# A helical minibinder at a basic site on Acinetobacter acylphosphatase

The site on Acinetobacter acylphosphatase poses a mixed chemical problem. Flexible, positively charged arginines and lysines surround a glycine-rich loop that offers mostly backbone, so a binder must accommodate both charge and exposed peptide groups. The starting point was an 88-residue helical minibinder.

Target sequence: MQQGFYLTVMGKVQGVGYRRWFAKQAQAKGLTGYVKNLANGEVEAVIYGERCAVQEMLDQSLVGPSRAEVTYLHYRSYDQTDDQGFSIVR

Starting binder: NNIPMADLSRRQREAVRIEAGSRADDHVEDLIEQLQAAGLDHTPEGKRMHDAAKSLFKRFMVALHAAESLRQVAELLRGFQREFRRIQ

This is the structural model for those sequences.
Amino acid sequence: MQQGFYLTVMGKVQGVGYRRWFAKQAQAKGLTGYVKNLANGEVEAVIYGERCAVQEMLDQSLVGPSRAEVTYLHYRSYDQTDDQGFSIVR
Amino acid sequence: NNIPMADLSRRQREAVRIEAGSRADDHVEDLIEQLQAAGLDHTPEGKRMHDAAKSLFKRFMVALHAAESLRQVAELLRGFQREFRRIQ
């Protein structure tokens, strides 16, 4: 079963290696989508793929790399299918 | 390249800040990968370099949001890159 989410990650999540960490996690799980820094200091992402892998990615998104301090994760259903792999967007 | 930020649309100002912020963050991500590849990420020196990079990035982002022109954005990014090299 395929599932997709749009995420907004809040906290100390820029300048800590979050995007590259996120992309590696998503790629290892076979997910498609992207991760991008926002102007307000938050990180946005889209993840799409196998339901169990997507749920694991949501759980991992709250953890982040060691120097990140995730304070809140907002997510909503997302059915976009344009992404062909997982990328870091500027 | 001395276009005032006030002359840009809100969307354009956001795009400028995202691009410059992301370029600065790329340097931090490169450092983290280099430290991990060298086995230094858990050492006191690795922690010092991480902390310095995080502090520099934070100060850069504050200054970036106060920048009044595209020229100032470019100068801030060049200054960040210069200071970042000294961490390494």

All structures and outcomes here were computed, and no affinity was measured. Each candidate was built from, and compared with, the best design so far, called the reference. Replacements always refer to the binder.

## The glycine-rich loop and the edge at target A39

With F57L, predicted binding became much worse. Binder F57, in helix 2, had rested against target Q14 and G15, whereas the leucine candidate could not be placed with confidence. A flat ring probably covers this stretch of loop better than a smaller, branched side chain.

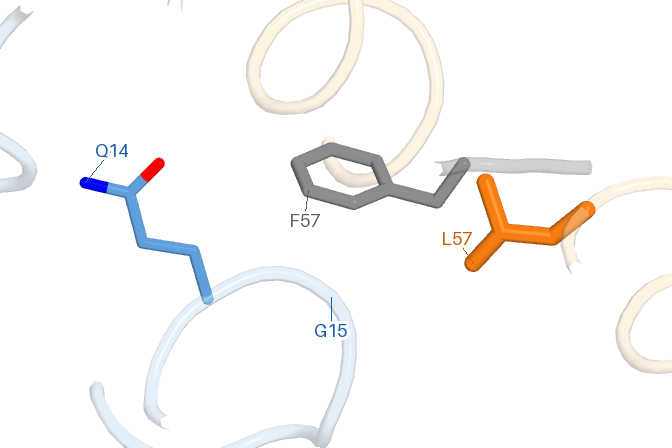
F57L near target Q14 and G15, with the old side chain in gray, the new one in orange and target residues in blue. Only one of the repeated predictions is pictured each time, with dashes for its possible hydrogen bonds; a bond that most other predictions lack is treated as absent in the text.

I18F was strongly unfavorable for predicted binding. Binder I18, in helix 1, had packed against target K36, L38 and A39, and no reliable complex emerged with phenylalanine. The ring may have been too bulky for this patch.

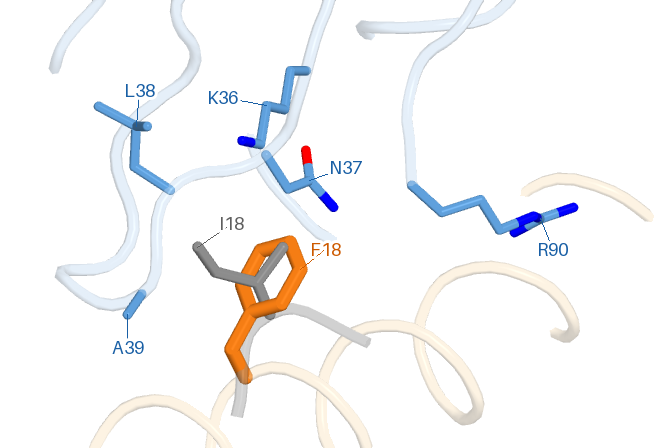
I18F beside target K36, L38 and A39.

E14R gave a looser predicted binder than the reference. Both glutamate and arginine at this helix 1 position only grazed target A39, so contacts did not explain the loss. Reversing the charge near a basic surface may have contributed.

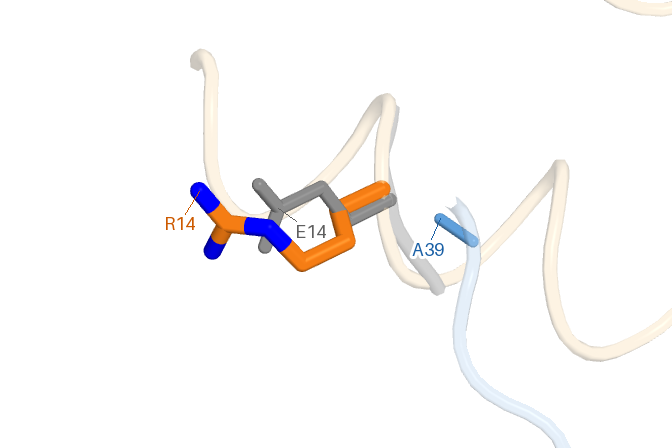
E14R near target A39.

For the binder carrying H50Y, modelled association was strongly favored over the reference. In helix 2, histidine had packed against target R67. Tyrosine kept that contact and added a hydrogen bond to the backbone of target G15, plausibly because its hydroxyl reaches farther.

The surroundings also shifted. Binder I32 gained packing against target R67, whose salt bridge passed from binder D51 to D41, while binder K54 lost contact with target V16. H50Y was carried forward in the new reference.

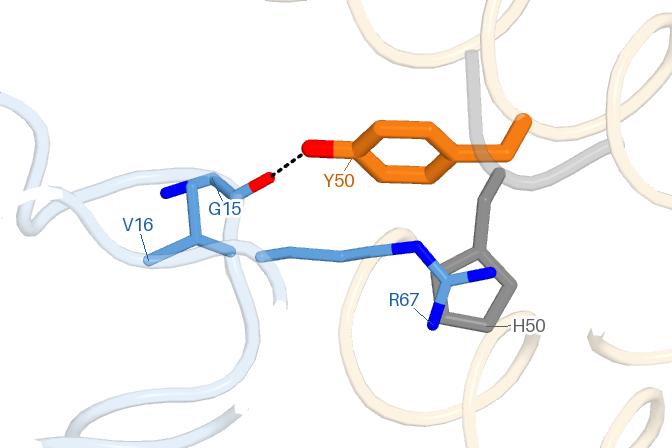
H50Y with target G15, V16 and R67.

## Helix 1 opposite target R19, N37 and R90

Introduced into this reference, D25E sharply loosened predicted binding. Binder D25 had hydrogen-bonded to target N37 and the G15 backbone, while packing against target R19 and forming a salt bridge with it. Glutamate retained the charge but yielded no dependable pose, suggesting that this network could not absorb an extra methylene group.

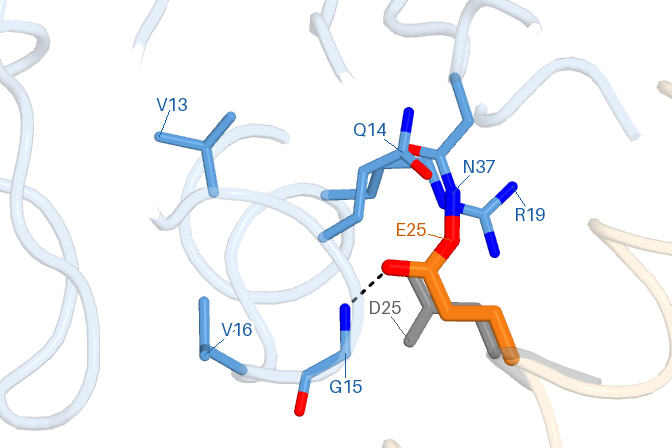
D25E among target G15, R19 and N37.

Following R23N, predicted affinity decreased greatly. Binder R23 had packed against target R90 despite their like charges. Asparagine scarcely reached R90, and the salt bridge between binder D41 and target R67 disappeared as well. The long side chain's packing apparently mattered more than any relief from repulsion.

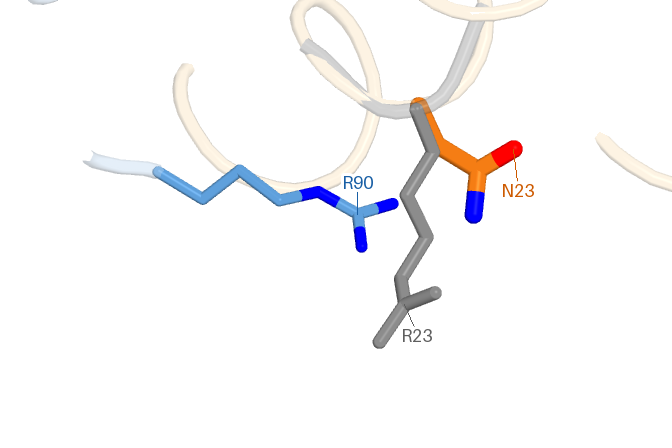
R23N beside target R90.

With S22D, computed binding worsened markedly. Binder S22 had lain against target R90 and, in the starting model, made a backbone hydrogen bond to target R19. The aspartate candidate had no trustworthy placement. Although an acid might seem suited to these arginines, it may have crowded the site or repelled binder D25 and D26.

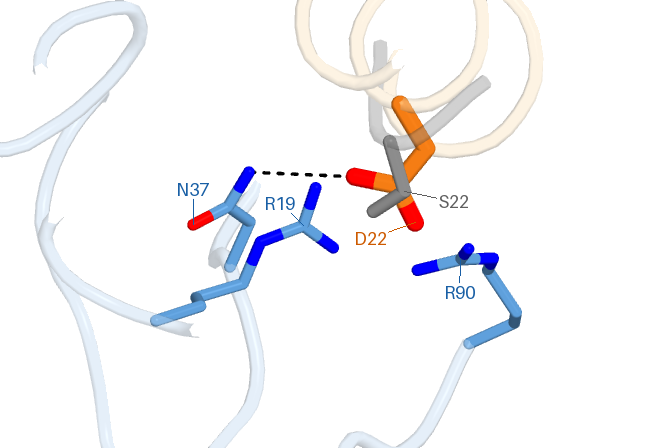
S22D near target R19, N37 and R90.

D25R was highly unfavorable for modelled binding. No convincing complex replaced the aspartate's network with target G15, R19 and N37. Arginine brought a like charge toward R19, but the glutamate result suggested that added length alone could be damaging.

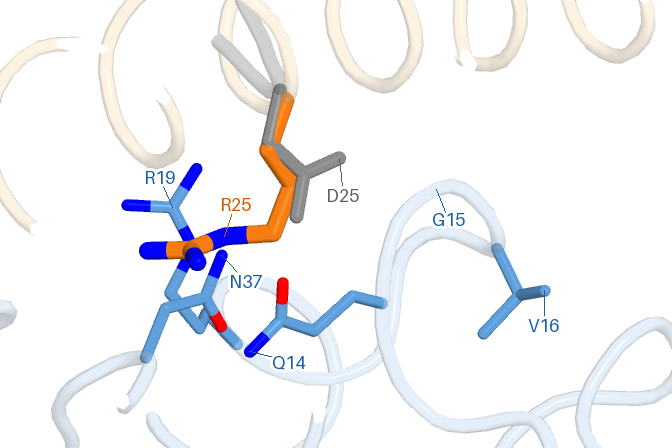
D25R laid onto the earlier design's pose, near target G15, R19 and N37.

I18M produced a far looser predicted binder than the reference. Methionine still packed against target K36, L38 and A39, so the contacts did not account for the decline. Together with the phenylalanine result, this suggested a preference for isoleucine's compact, branched shape over hydrophobicity in general.

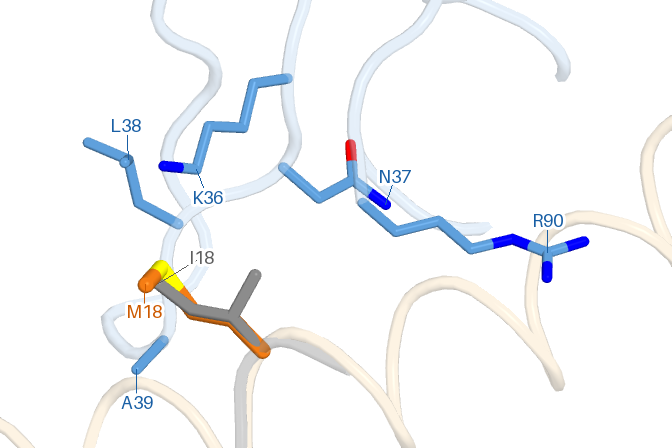
I18M against target K36, L38 and A39.

## The flanks of the interface

With D41T, modelled association was disfavored relative to the reference. Binder D41, in a loop, had formed a salt bridge with target R67, whereas neutral threonine made only glancing contact. Loss of the charge pair was the likely cause.

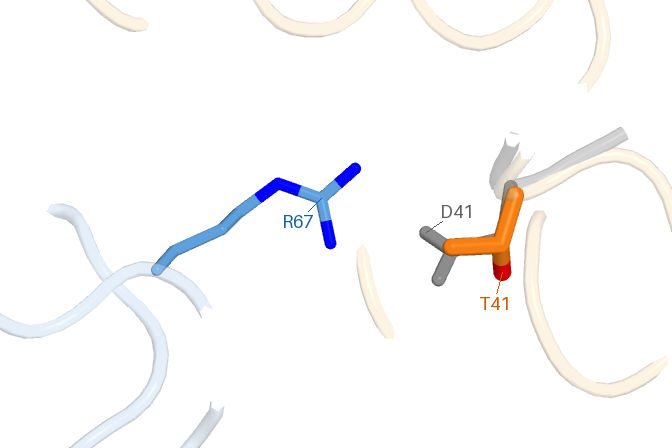
D41T near target R67.

H27P severely loosened predicted binding. Binder H27 had no persistent target contact, yet the proline candidate could not be docked reliably. Proline lacks the backbone NH needed for helical hydrogen bonding and probably distorted helix 1 amid its interface residues.

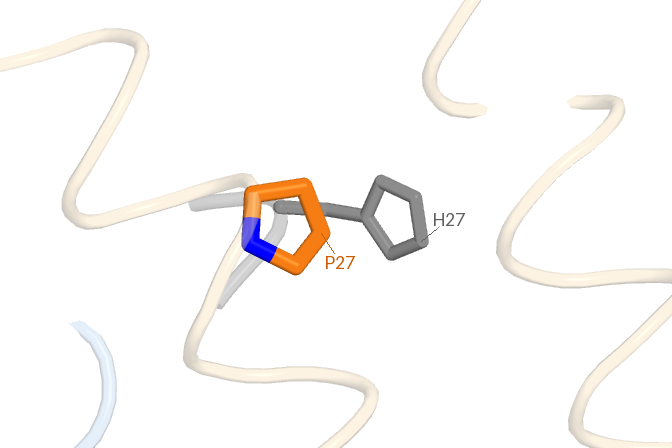
H27P, with no target residue close enough to be drawn.

After E33R, computed affinity fell steeply. Binder E33, in helix 1, had packed against target R20 and formed a salt bridge with it. Arginine left the pose uncertain, consistent with repulsion from target R20 and nearby K24.

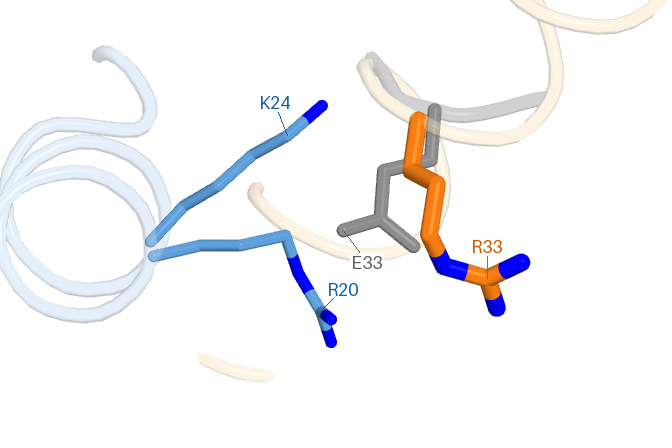
E33R facing target R20 and K24.

With H65M, predicted binding stayed about where it was. Binder H65, in helix 2, had hydrogen-bonded to the backbone of target A39. Methionine merely brushed that residue, and binder E33 lost its packing against target R20. Neither contact appeared essential, but the reference retained histidine.

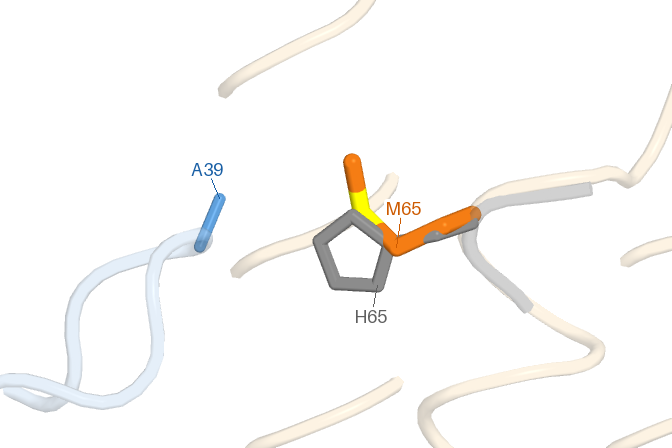
H65M beside target A39.

I32V was very unfavorable for predicted binding. Binder I32, in helix 1, had packed against target V16 and R67, and valine gave no credible bound arrangement. Removing a single carbon may have left a gap against the loop or weakened the binder's own packing.

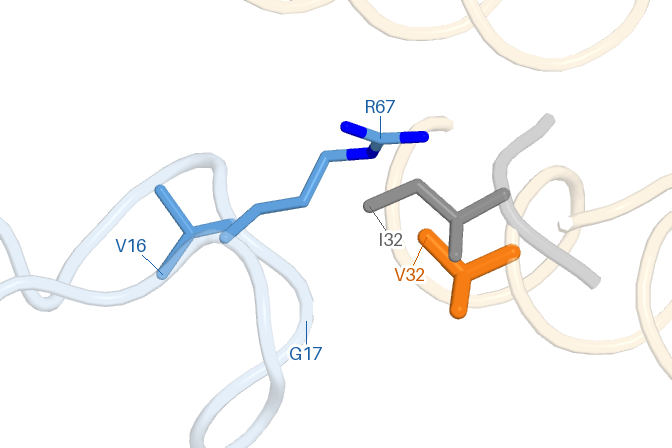
I32V near target V16, G17 and R67.

## Around target G15 and R90

D25Q yielded a much looser predicted binder than the reference. The aspartate's contacts with target G15, R19 and N37 gave way to an unresolved pose. Glutamine can form hydrogen bonds, but it shares glutamate's extra length and cannot make the salt bridge.

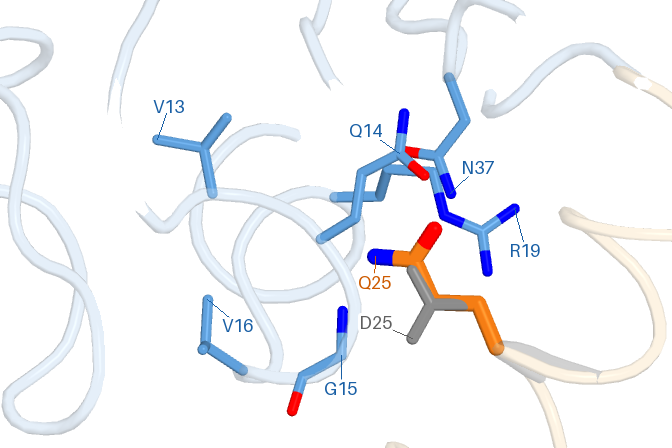
D25Q laid onto the earlier design's pose, near target G15, R19 and N37.

For the binder carrying K54Y, modelled association was favored over the reference. Binder K54, in helix 2, no longer had a stable target contact, whereas tyrosine packed against target K12 and G15. The ring probably helped by covering more of the loop, and removing a positive charge near K12 may also have contributed. K54Y joined H50Y in the new reference.

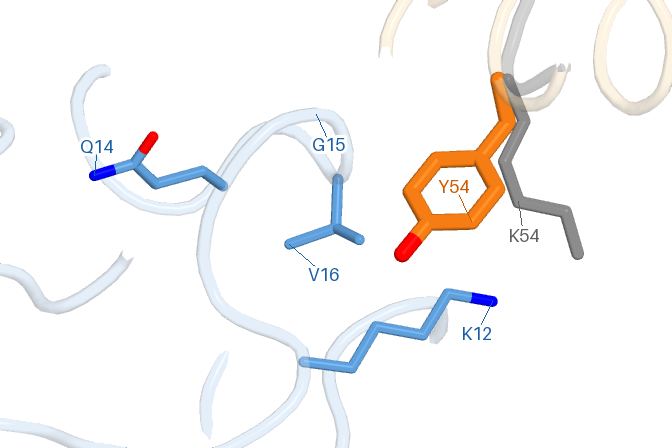
K54Y beside target K12 and G15.

Built into that reference, D25Y greatly loosened predicted binding. Where aspartate had linked target G15, R19 and N37, tyrosine gave no reliable pose. Every replacement tried here was larger than aspartate, which pointed to a confined site fitted to a short carboxylate.

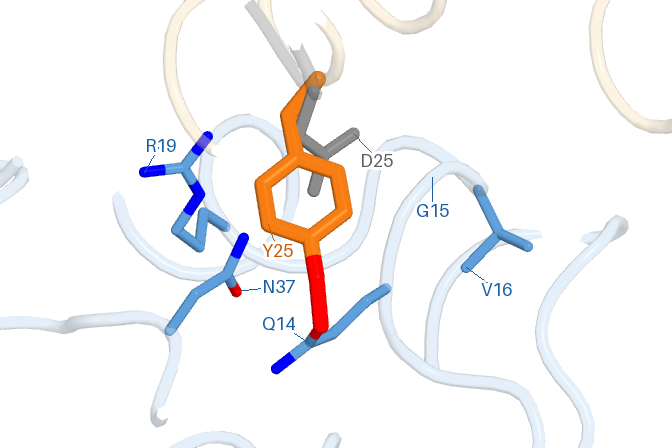
D25Y among target G15, R19 and N37.

Following E19D, predicted affinity was roughly maintained. Binder E19, in helix 1, had packed against target R90 and formed a salt bridge with it, while the shorter aspartate hardly reached it. That pair seemed dispensable, perhaps because binder D26 also engaged R90. The reference kept glutamate.

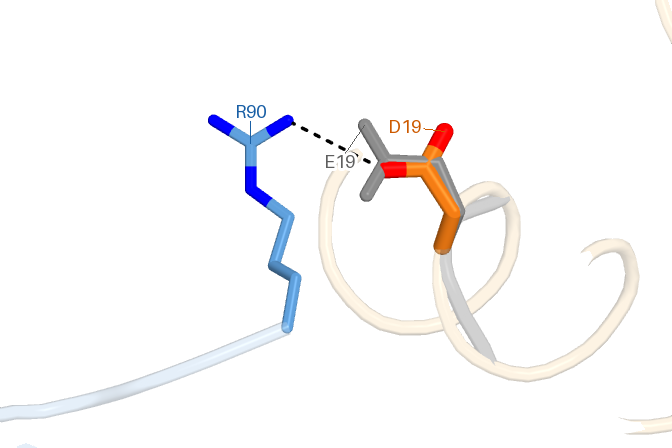
E19D near target R90.

With V28K, computed binding became far worse. Binder V28, in helix 1, had packed against target G15, and the lysine candidate had no well-defined placement. A long, charged side chain was probably hard to bury against the loop backbone.

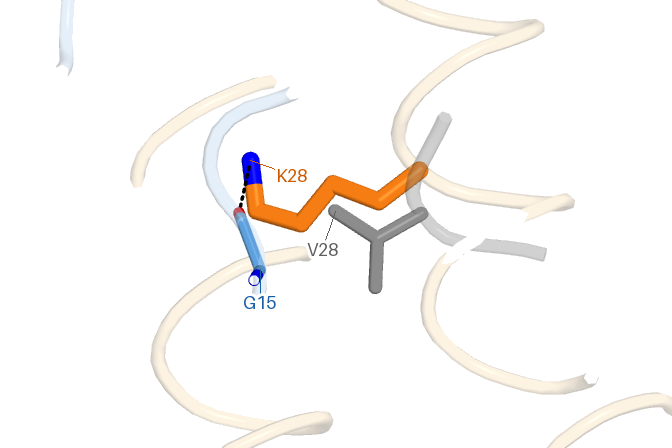
V28K near target G15.

## The resulting interface

The best design overall was H50Y+K54Y. It was predicted to bind far better than the starting design, with a confidently modelled interface.

Final binder: NNIPMADLSRRQREAVRIEAGSRADDHVEDLIEQLQAAGLDHTPEGKRMYDAAYSLFKRFMVALHAAESLRQVAELLRGFQREFRRIQ

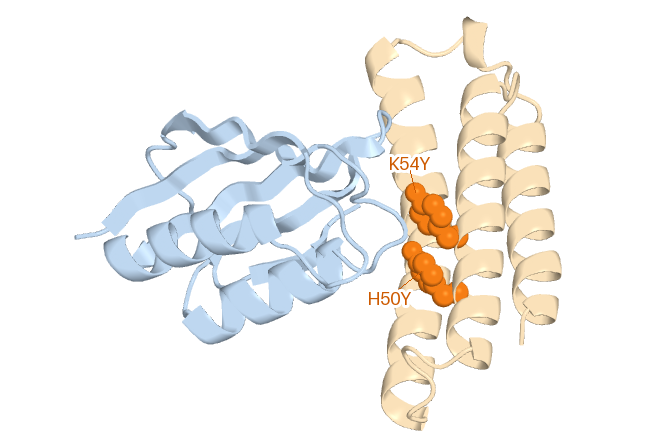
The final complex, with the target in pale blue, the binder in pale orange and the side chains that differ from the start as orange spheres.

## What the target favors

The predictions favored close coverage of the target's glycine-rich loop and neighboring R67. Helix 2 supplied aromatic rings at binder positions 50, 54 and 57, with Y50 also hydrogen-bonding to the target G15 backbone. Helix 1 supplied aliphatic V28 and I32 against the loop, and I18 against target K36, L38 and A39.

They also favored well-placed acids. Binder D25 tolerated none of its replacements, while E33 and D41 paired with target R20 and R67. Binder D26, E29 and D30 formed further salt bridges with the target's arginines, but were never varied. Beside target R90, a small residue was preferred at binder position 22 and arginine over asparagine at 23, so charge alone was a poor guide. Binder positions 19 and 65 each accepted the alternative tried.

The predictions argued against enlarging binder D25, reshaping I18, shrinking I32 or F57, placing positive charge at binder positions 14, 28 or 33, and putting proline in the middle of helix 1.